# Antibody substitutions against a thioesterase domain-containing protein

The antibody Fv covers a set of strands on its target, a thioesterase domain-containing protein from Candidatus Yanofskybacteria, and extends onto neighbouring loops and helices. This surface mixes acidic and basic side chains with hydrophobic ones.

Target sequence: MNERIDQLRQRFDTEPLVIFMDIKLEKIGKGYAVLTALIRPEFLIAGKRIVQGGVIDVIADFAGVYAAMSTIPVSEEEFHTPAQTLTTHFLRPISGDEHLIRAVALVSDETRGHVIVNVDTYTAAEFAPHVNSNKKASTRICFSKPRKR

Starting antibody: VH: DVQLQESGPSLVKPSQTLSLTCSVTGDSIEWLAWSWIRKFPGNRLEYMGYVADEDYAVYNPSLKSRISITRDTSKNQYYLDLNSVTTEDTATYYCANRHLVYWGQGTLVTVSA VL: DIVLTQSPATLSVTPGNSVSLSCRASQSIGSNLHWYQQKSHESPRLLIKYVTSLLSGIPSRFSGSGSGTDFTLSINSVETEDFGMYFCQQRKSKIPTFGGGTKLEIK

This is the structural model for those sequences.
Amino acid sequence: MNERIDQLRQRFDTEPLVIFMDIKLEKIGKGYAVLTALIRPEFLIAGKRIVQGGVIDVIADFAGVYAAMSTIPVSEEEFHTPAQTLTTHFLRPISGDEHLIRAVALVSDETRGHVIVNVDTYTAAEFAPHVNSNKKASTRICFSKPRKR
Amino acid sequence: DVQLQESGPSLVKPSQTLSLTCSVTGDSIEWLAWSWIRKFPGNRLEYMGYVADEDYAVYNPSLKSRISITRDTSKNQYYLDLNSVTTEDTATYYCANRHLVYWGQGTLVTVSA
Amino acid sequence: DIVLTQSPATLSVTPGNSVSLSCRASQSIGSNLHWYQQKSHESPRLLIKYVTSLLSGIPSRFSGSGSGTDFTLSINSVETEDFGMYFCQQRKSKIPTFGGGTKLEIK
């Protein structure tokens, strides 16, 4: 399991979209990942100081896929496909005056064919994975499990 | 609001280990990565590294054989150990978050016989 | 390693005048260039992220420009509280690096 986590940490820094958006992996372990990104002008809705929902979804997708991949033993093949579904509820706007976007991904359920990940999005000033009142967005992602060959 | 505070000795002798503590309030250190930075006389800033987990840290290659950054989540603190110091390690040491937005006030450490 | 070269090393200015501080990168860093202010006996304070984005609470007299390898911090009508050190920083590489700083001092 530590070997899988080390592989994922190394892989994260090679992801082209992660590099482009300057997203950081703060923490990863079995069934969880925490990602952050500094808010930058390219993240904002044109003419408004509010973060685009699509930016939140991209960060949540990376957090979710890394949380899901962390549950795969080293002896098994990694995911190589995108999420099957991604559903986000945008609960509160993220102001461009805030500093960071923080995505906290936790695997919530696992079936024979799927891994379900919940990703909650916060700003840097608030971190409470179980407290809904401070949440900016809530994302649920379904991933297909790798098949044996 | 996140606040960081450095603590430790202000004077260390050459060849000893420089050991500093960063105390964090306003956020838990458990789920985030935390950095050390130093500023030398003459105003040169150097990013030293960060700690993300009890067994995972990333270090500036210039310090790799001498540096250790660790944490204790029960105390909400993280630590810098710099081994085999010389007078060239005299600097103001800062703790900060991974994105370098929140900084401690800094602590001057002098390495002198 | 990405080296950032700041110039000039020292700027002497009378309050009310405008100044520009230069930062040059040894290779392209896109827009991954950030500016810090450090006053005497204080920690570094992030002023501008990603070349142009002012942090909350930073006066509008501060602005940033540039891309690739050449970057500028501008202060329109310098005030007495603006004196101190200014550092540029890049985060394109895994280990961030800082410029050598520009000292802004009263003339």
């Amino acid at each position: 399991m530590n070997e899988r986590i080390d592989q994922l940490r190394q892989r994260f820094d090679t992801e082209p979209l992660v590099i482009f958006m300057d997203i950081k992996l703060e923490k990863i372990g079995k069934g969880y990942a925490v990602l952050t990104a500094l808010i930058r002008p390219e993240f904002l809705i044109a003419g408004k100081r509010i973060v685009q929902g699509g930016v939140i979804d991209v960060i949540a997708d990376f957090a979710g896929v890394y949380a899901a991949m962390s549950t795969i033993p080293v002896s098994e093949e990694e995911f190589h496909t995108p999420a099957q579904t991604l559903t986000t509820h945008f609960l509160r706007p993220i102001s461009g005056d805030e500093h960071l976007i923080r995505a906290v991904a936790l695997v919530s359920d696992e079936t024979r064919g799927h891994v379900i990940v919940n990703v909650d999005t916060y700003t840097a000033a608030e971190f409470a994975p179980h407290v809904n009142s401070n949440k900016k967005a809530s994302t649920r992602i379904c991933f297909s499990k790798p098949r044996k060959r | 609001d996140v606040q960081l505070q450095e603590s430790g000795p202000s004077l260390v002798k050459p060849s000893q280990t420089l050991s500093l503590t960063c105390s964090v309030t306003g956020d838990s250190i458990e789920w985030l990565a935390w950095s050390w930075i130093r500023k030398f006389p003459g105003n040169r800033l150097e990013y030293m590294g960060y700690v993300a987990d009890e067994d995972y840290a990333v270090y500036n290659p210039s310090l790799k054989s001498r540096i250790s950054i660790t944490r204790d989540t029960s105390k909400n603190q993280y630590y810098l150990d710099l081994n085999s110091v010389t007078t060239e390690d005299t600097a103001t040491y800062y703790c900060a978050n991974r994105h370098l937005v929140y900084w401690g006030q800094g602590t001057l450490v002098t390495v002198s016989a | 390693d990405i080296v950032l070269t700041q110039s000039p090393a020292t700027l002497s200015v009378t309050p009310g005048n405008s100044v520009s501080l230069s930062c040059r990168a040894s290779q392209s860093i896109g827009s991954n260039l950030h500016w810090y202010q450090q006053k005497s006996h204080e920690s570094p304070r992030l002023l501008i992220k990603y070349v142009t984005s002012l942090l909350s609470g930073i006066p509008s007299r501060f602005s940033g420009s540039g891309s690739g390898t050449d970057f500028t911090l501008s202060i329109n009508s310098v005030e007495t509280e603006d004196f101190g050190m200014y550092f540029c920083q890049q985060r394109k590489s895994k280990i961030p690096t800082f410029g050598g700083g520009t000292k802004l001092e009263i003339k």

All structures and binding outcomes here are predicted rather than measured. Numbering is sequential along each chain. Antibody residues are marked heavy or light, and all others belong to the target. Each mutant is compared with the parent sequence, the best design so far, which changes only where stated.

## Heavy E30T/W31Y/L32D

In CDR-H1, heavy E30 grazes K27, heavy W31 rests on K27, Y32 and V34, and heavy L32 lies against E26. The mutant is predicted to bind much more weakly. It has no reliable pose, so its contacts are unknown, and this comparison alone cannot separate the substitutions.

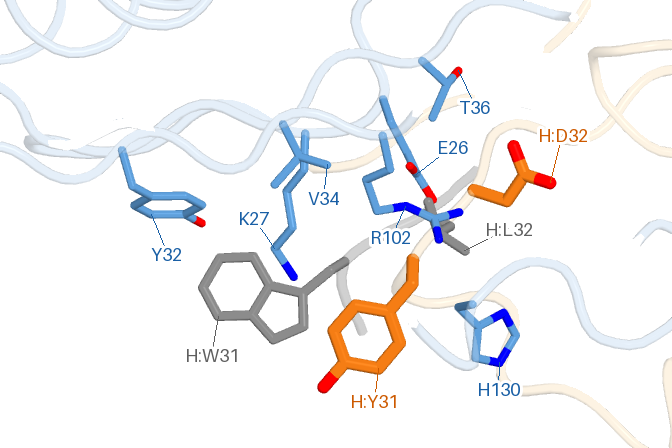
Heavy W31Y/L32D near target E26, K27, Y32 and V34, with old side chains gray, new ones orange and target residues blue. The close-ups each come from a single predicted structure, whose polar contacts are dashed; only those that persist from model to model count as bonds in the text.

## Light N32Y/R91V/K94N

Light N32 hydrogen-bonds to D22, light R91 skims D22, K24 and L38, and light K94 forms a salt bridge with D13. Predicted binding is about the same after substitution. Light Y32 bonds to the F20 backbone instead, while the salt bridge and the bond from light S31 to R40 disappear. Gains and losses may cancel.

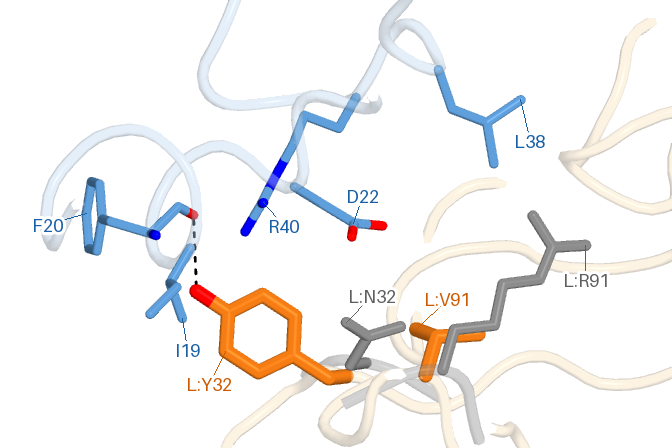
Light N32Y/R91V near target F20, D22, L38 and R40.

## Light T52I

Light T52, in CDR-L2, only brushes P41. The mutant performs like the parent sequence in silico. Isoleucine settles against P41, but this hydrophobic contact, accompanied by small shifts in the heavy chain, apparently adds little.

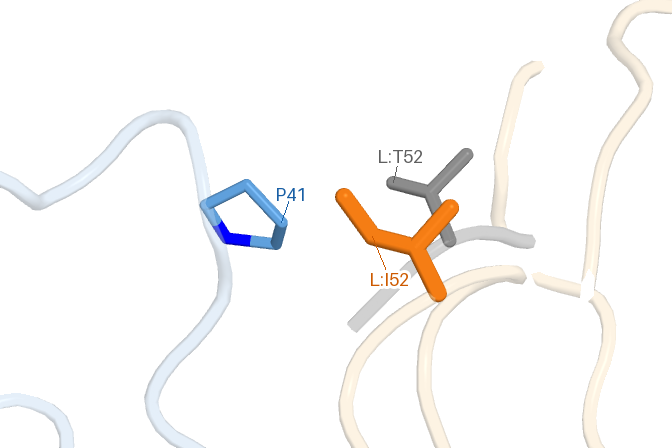
Light T52I beside target P41.

## Heavy A33R

Heavy A33 hydrogen-bonds to E26 through its own backbone. Arginine here underperforms in silico. It keeps that bond, lies against E26 and bonds to the L25 and E26 backbones, but heavy D53 loses its salt bridge to K27 and heavy H99 leaves A37. The long side chain may displace its neighbours.

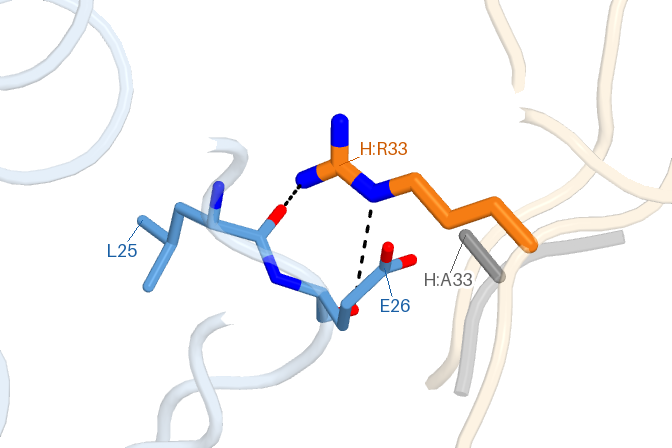
Heavy A33R beside target L25 and E26.

## Heavy D53E/R98K/V101L

Heavy D53 forms salt bridges with R9 and K27, heavy R98 contacts K24 and E26 and bonds to the L25 backbone, and heavy V101 grazes L38. The substitutions leave predicted binding essentially unchanged. Heavy E53 keeps K27 and trades R9 for a hydrogen bond to Y32, heavy K98 retains only the L25 bond, and heavy L101 packs against L38. These conservative changes seem to exchange contacts of similar worth.

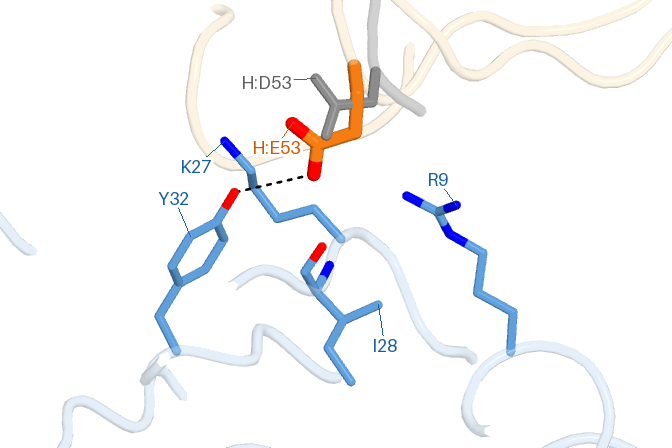
Heavy D53E near target R9, K27 and Y32.

## Heavy D55H

Heavy D55, in CDR-H2, makes marginal contact with N2 and R9. The mutant roughly matches the parent sequence in silico. Histidine finds no lasting partner, suggesting that the negative charge is dispensable.

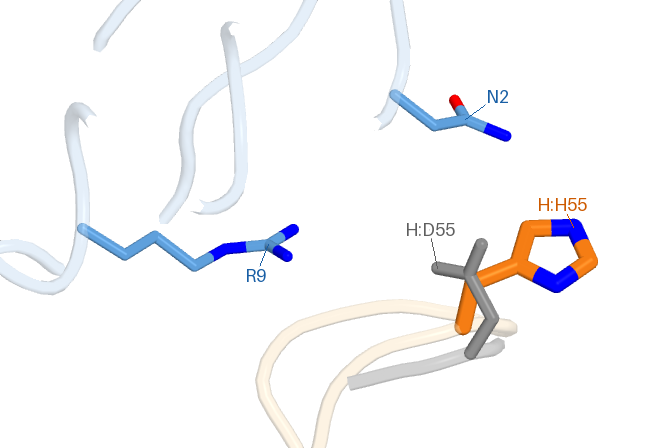
Heavy D55H with target N2 and R9.

## Heavy H99W

Heavy H99, in CDR-H3, sits among K24, T36, A37, L38 and L100 and hydrogen-bonds to T36. The mutant is predicted to bind more tightly and becomes the parent sequence. Tryptophan preserves these contacts and reaches D22, while light K49 gains packing against L38. The larger indole probably covers this partly hydrophobic patch better while still offering a ring NH for hydrogen bonding.

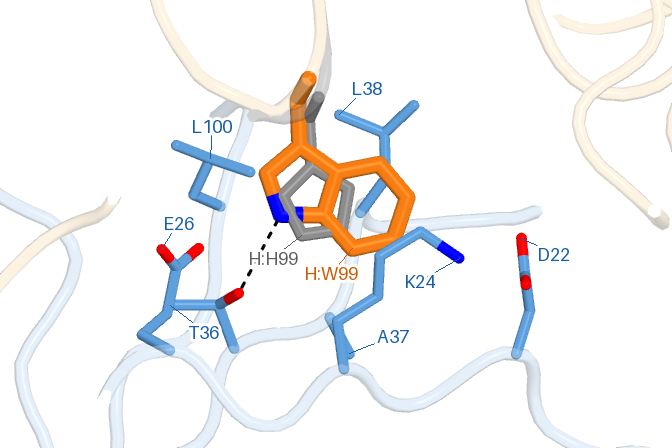
Heavy H99W among target D22, K24, T36, L38 and L100.

## Heavy R98L/W99H and light N32S

Heavy R98 bonds to the L25 backbone and lies against K24 despite their like charges. Heavy W99 covers the patch around T36, and light N32 bonds to D22. Replacing them together gives weaker predicted binding. Heavy L98 contacts K24 and E26 but cannot make the L25 bond, and both heavy H99 and light S32 lose D22. These losses presumably outweigh any relief of repulsion.

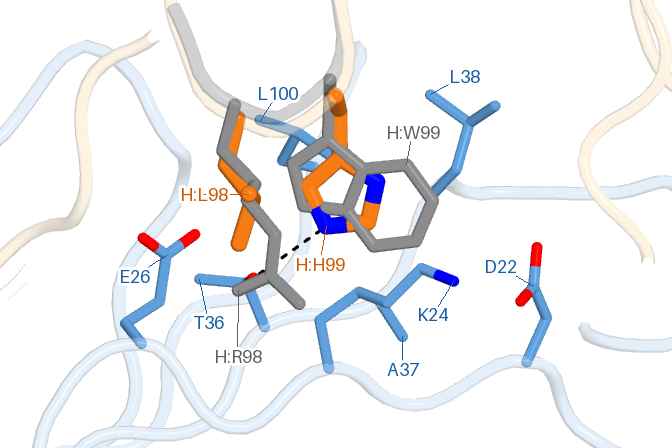
Heavy R98L/W99H near target D22, K24, E26 and T36.

## Light R91G

Light R91, in CDR-L3, has only glancing contact with D22, K24 and L38. The glycine mutant outperforms in silico and is carried forward. It scarcely reaches D22 and K24, so contacts do not explain the gain. Removing bulk and positive charge near K24 may help, although valine gave no net benefit in the earlier combination.

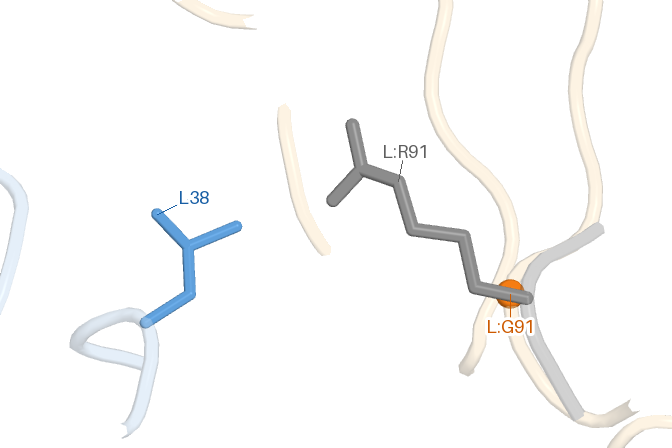
Light R91G with target L38.

## Heavy D55E

Heavy D55 now brushes only N2. With glutamate, the antibody is predicted to bind more weakly. The N2 contact stays marginal, and heavy D53 even regains a salt bridge to R9, leaving the decline unexplained.

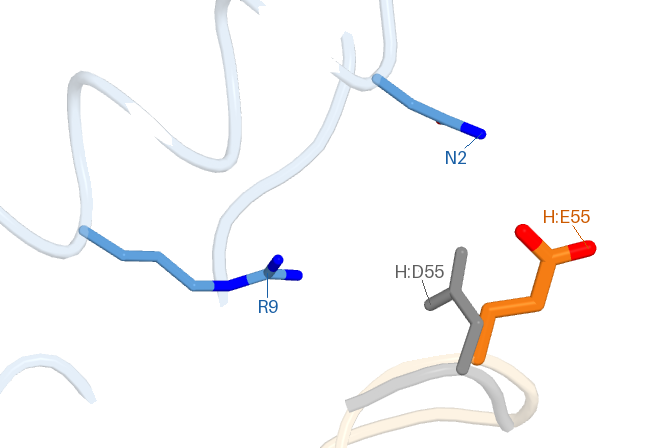
Heavy D55E with target N2 and R9.

## Heavy L32D

Heavy L32 rests against E26 and R102. This mutant underperforms by a wide margin in silico, and no dependable pose emerges. Aspartate probably sacrifices nonpolar packing while placing a negative charge beside E26. The same substitution could therefore account for the earlier result with heavy E30T/W31Y/L32D.

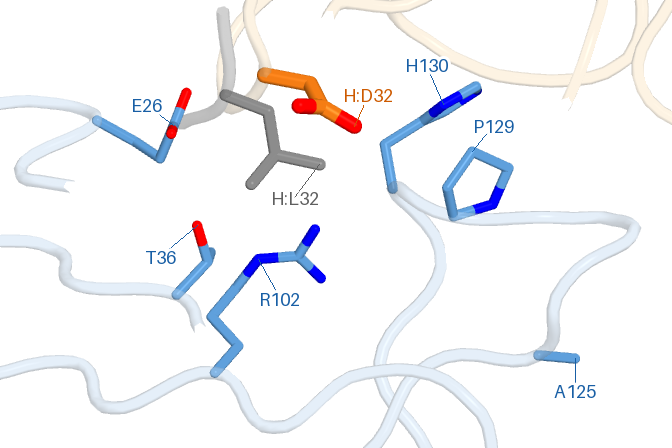
Heavy L32D near target E26, T36 and R102.

## Light Y50F

Light Y50 lies against D22, L38 and R40 and hydrogen-bonds to D22. Removing its hydroxyl weakens predicted binding. Phenylalanine keeps the packing but loses the bond, which suggests that the polar link to D22 matters in its own right. A new bond from light K49 to target H99 does not appear to compensate.

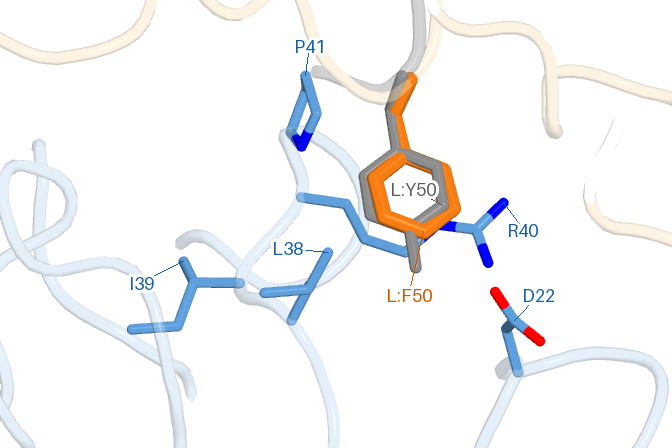
Light Y50F near target D22, L38 and R40.

## Heavy A52G

Heavy A52 just reaches E26 and K27. Glycine makes no clear difference in silico. Only a faint contact with E26 remains, so the methyl group probably contributes little.

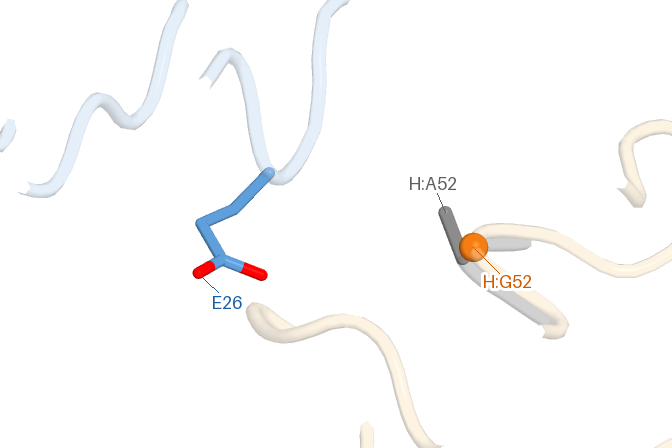
Heavy A52G beside target E26.

## Heavy W31F/A33S and light S53A

Heavy W31 covers K27, Y32, V34 and P129, the heavy A33 backbone bonds to E26, and light S53 rests on P41. The mutant is predicted to bind more tightly and replaces the parent sequence. Heavy F31 keeps the packing except at P129, light A53 retains P41, and heavy S33 adds hydrogen bonds to the backbone and side chain of E26. Elsewhere, heavy D53 pairs with R9 again and heavy E30 loses a backbone bond to K27. Serine may fit where arginine was too large, but no substitution can be credited separately.

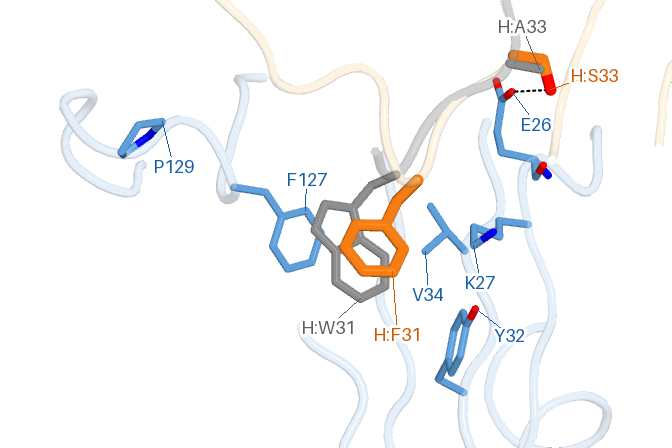
Heavy W31F/A33S near target E26, K27, Y32 and V34.

## Heavy W99H

Heavy W99 spans D22, K24, T36, A37, L38 and L100. Reverting it underperforms in silico. Histidine still hydrogen-bonds to T36 but loses packing there and at D22, and light K49 withdraws from L38. This supports the inference that the larger ring matters.

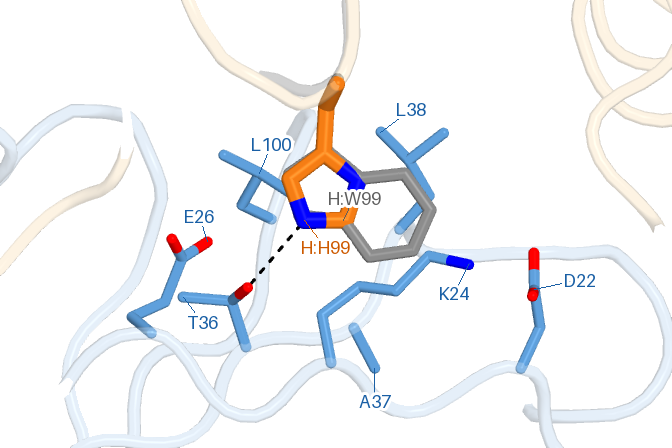
Heavy W99H among target D22, K24, T36, L38 and L100.

## Light Y50R

Light Y50 bonds to D22, with its ring also against L38 and R40. The arginine mutant is predicted to bind far more weakly. It forms a salt bridge with D22 but loses L38 and brings a positive charge against R40. Light S31 loses its bond to R40, and heavy F31 leaves K27 and Y32, suggesting that repulsion and lost ring packing unsettle the wider interface.

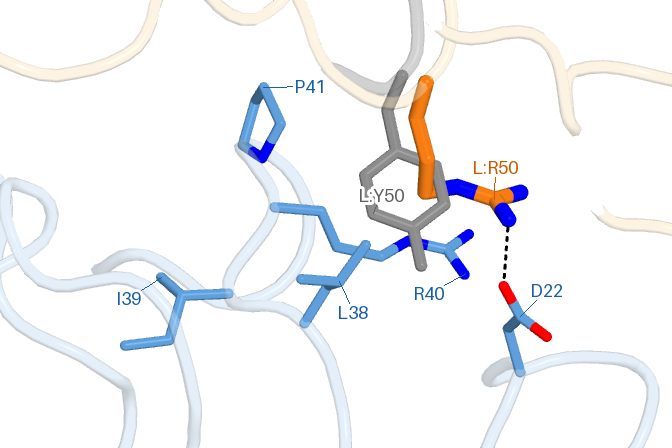
Light Y50R near target D22, L38 and R40.

## Heavy W31F/A33S/H99W and light S53A/R91G

The best design combines these substitutions and has a confidently modelled interface. It is predicted to bind much more tightly than the starting antibody.

Final sequence: VH: DVQLQESGPSLVKPSQTLSLTCSVTGDSIEFLSWSWIRKFPGNRLEYMGYVADEDYAVYNPSLKSRISITRDTSKNQYYLDLNSVTTEDTATYYCANRWLVYWGQGTLVTVSA VL: DIVLTQSPATLSVTPGNSVSLSCRASQSIGSNLHWYQQKSHESPRLLIKYVTALLSGIPSRFSGSGSGTDFTLSINSVETEDFGMYFCQQGKSKIPTFGGGTKLEIK

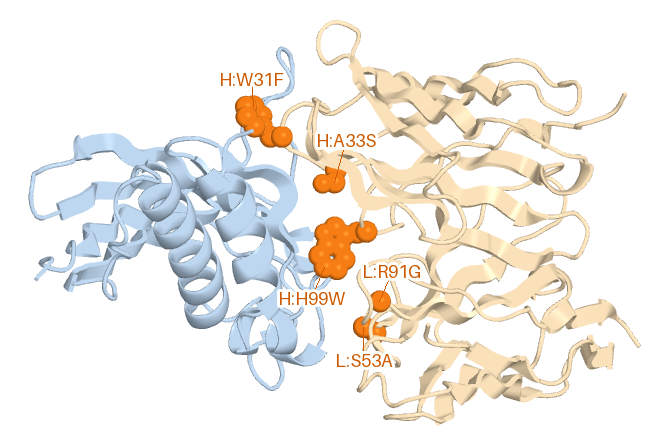
The final complex, with the target pale blue, the antibody pale orange and substituted side chains as orange spheres.

The predictions favor a large aromatic side chain, tryptophan, at heavy 99 over T36, L38 and L100, and tyrosine at light 50 to combine ring packing with a bond to D22. They also favor nonpolar leucine at heavy 32 and glycine at light 91. Phenylalanine at heavy 31, a small hydrogen-bonding serine at heavy 33 and alanine at light 53 are supported only as a group. Around these, the modelled interface keeps an acid at heavy 53 facing K27 and a hydrogen-bond donor at heavy 98 facing the L25 backbone.

The changes most strongly disfavored replace packing residues with charges that match a target neighbour: aspartate at heavy 32 beside E26, and arginine at light 50 beside R40. Arginine at heavy 33 and glutamate at heavy 55 also weaken predicted binding and are best avoided.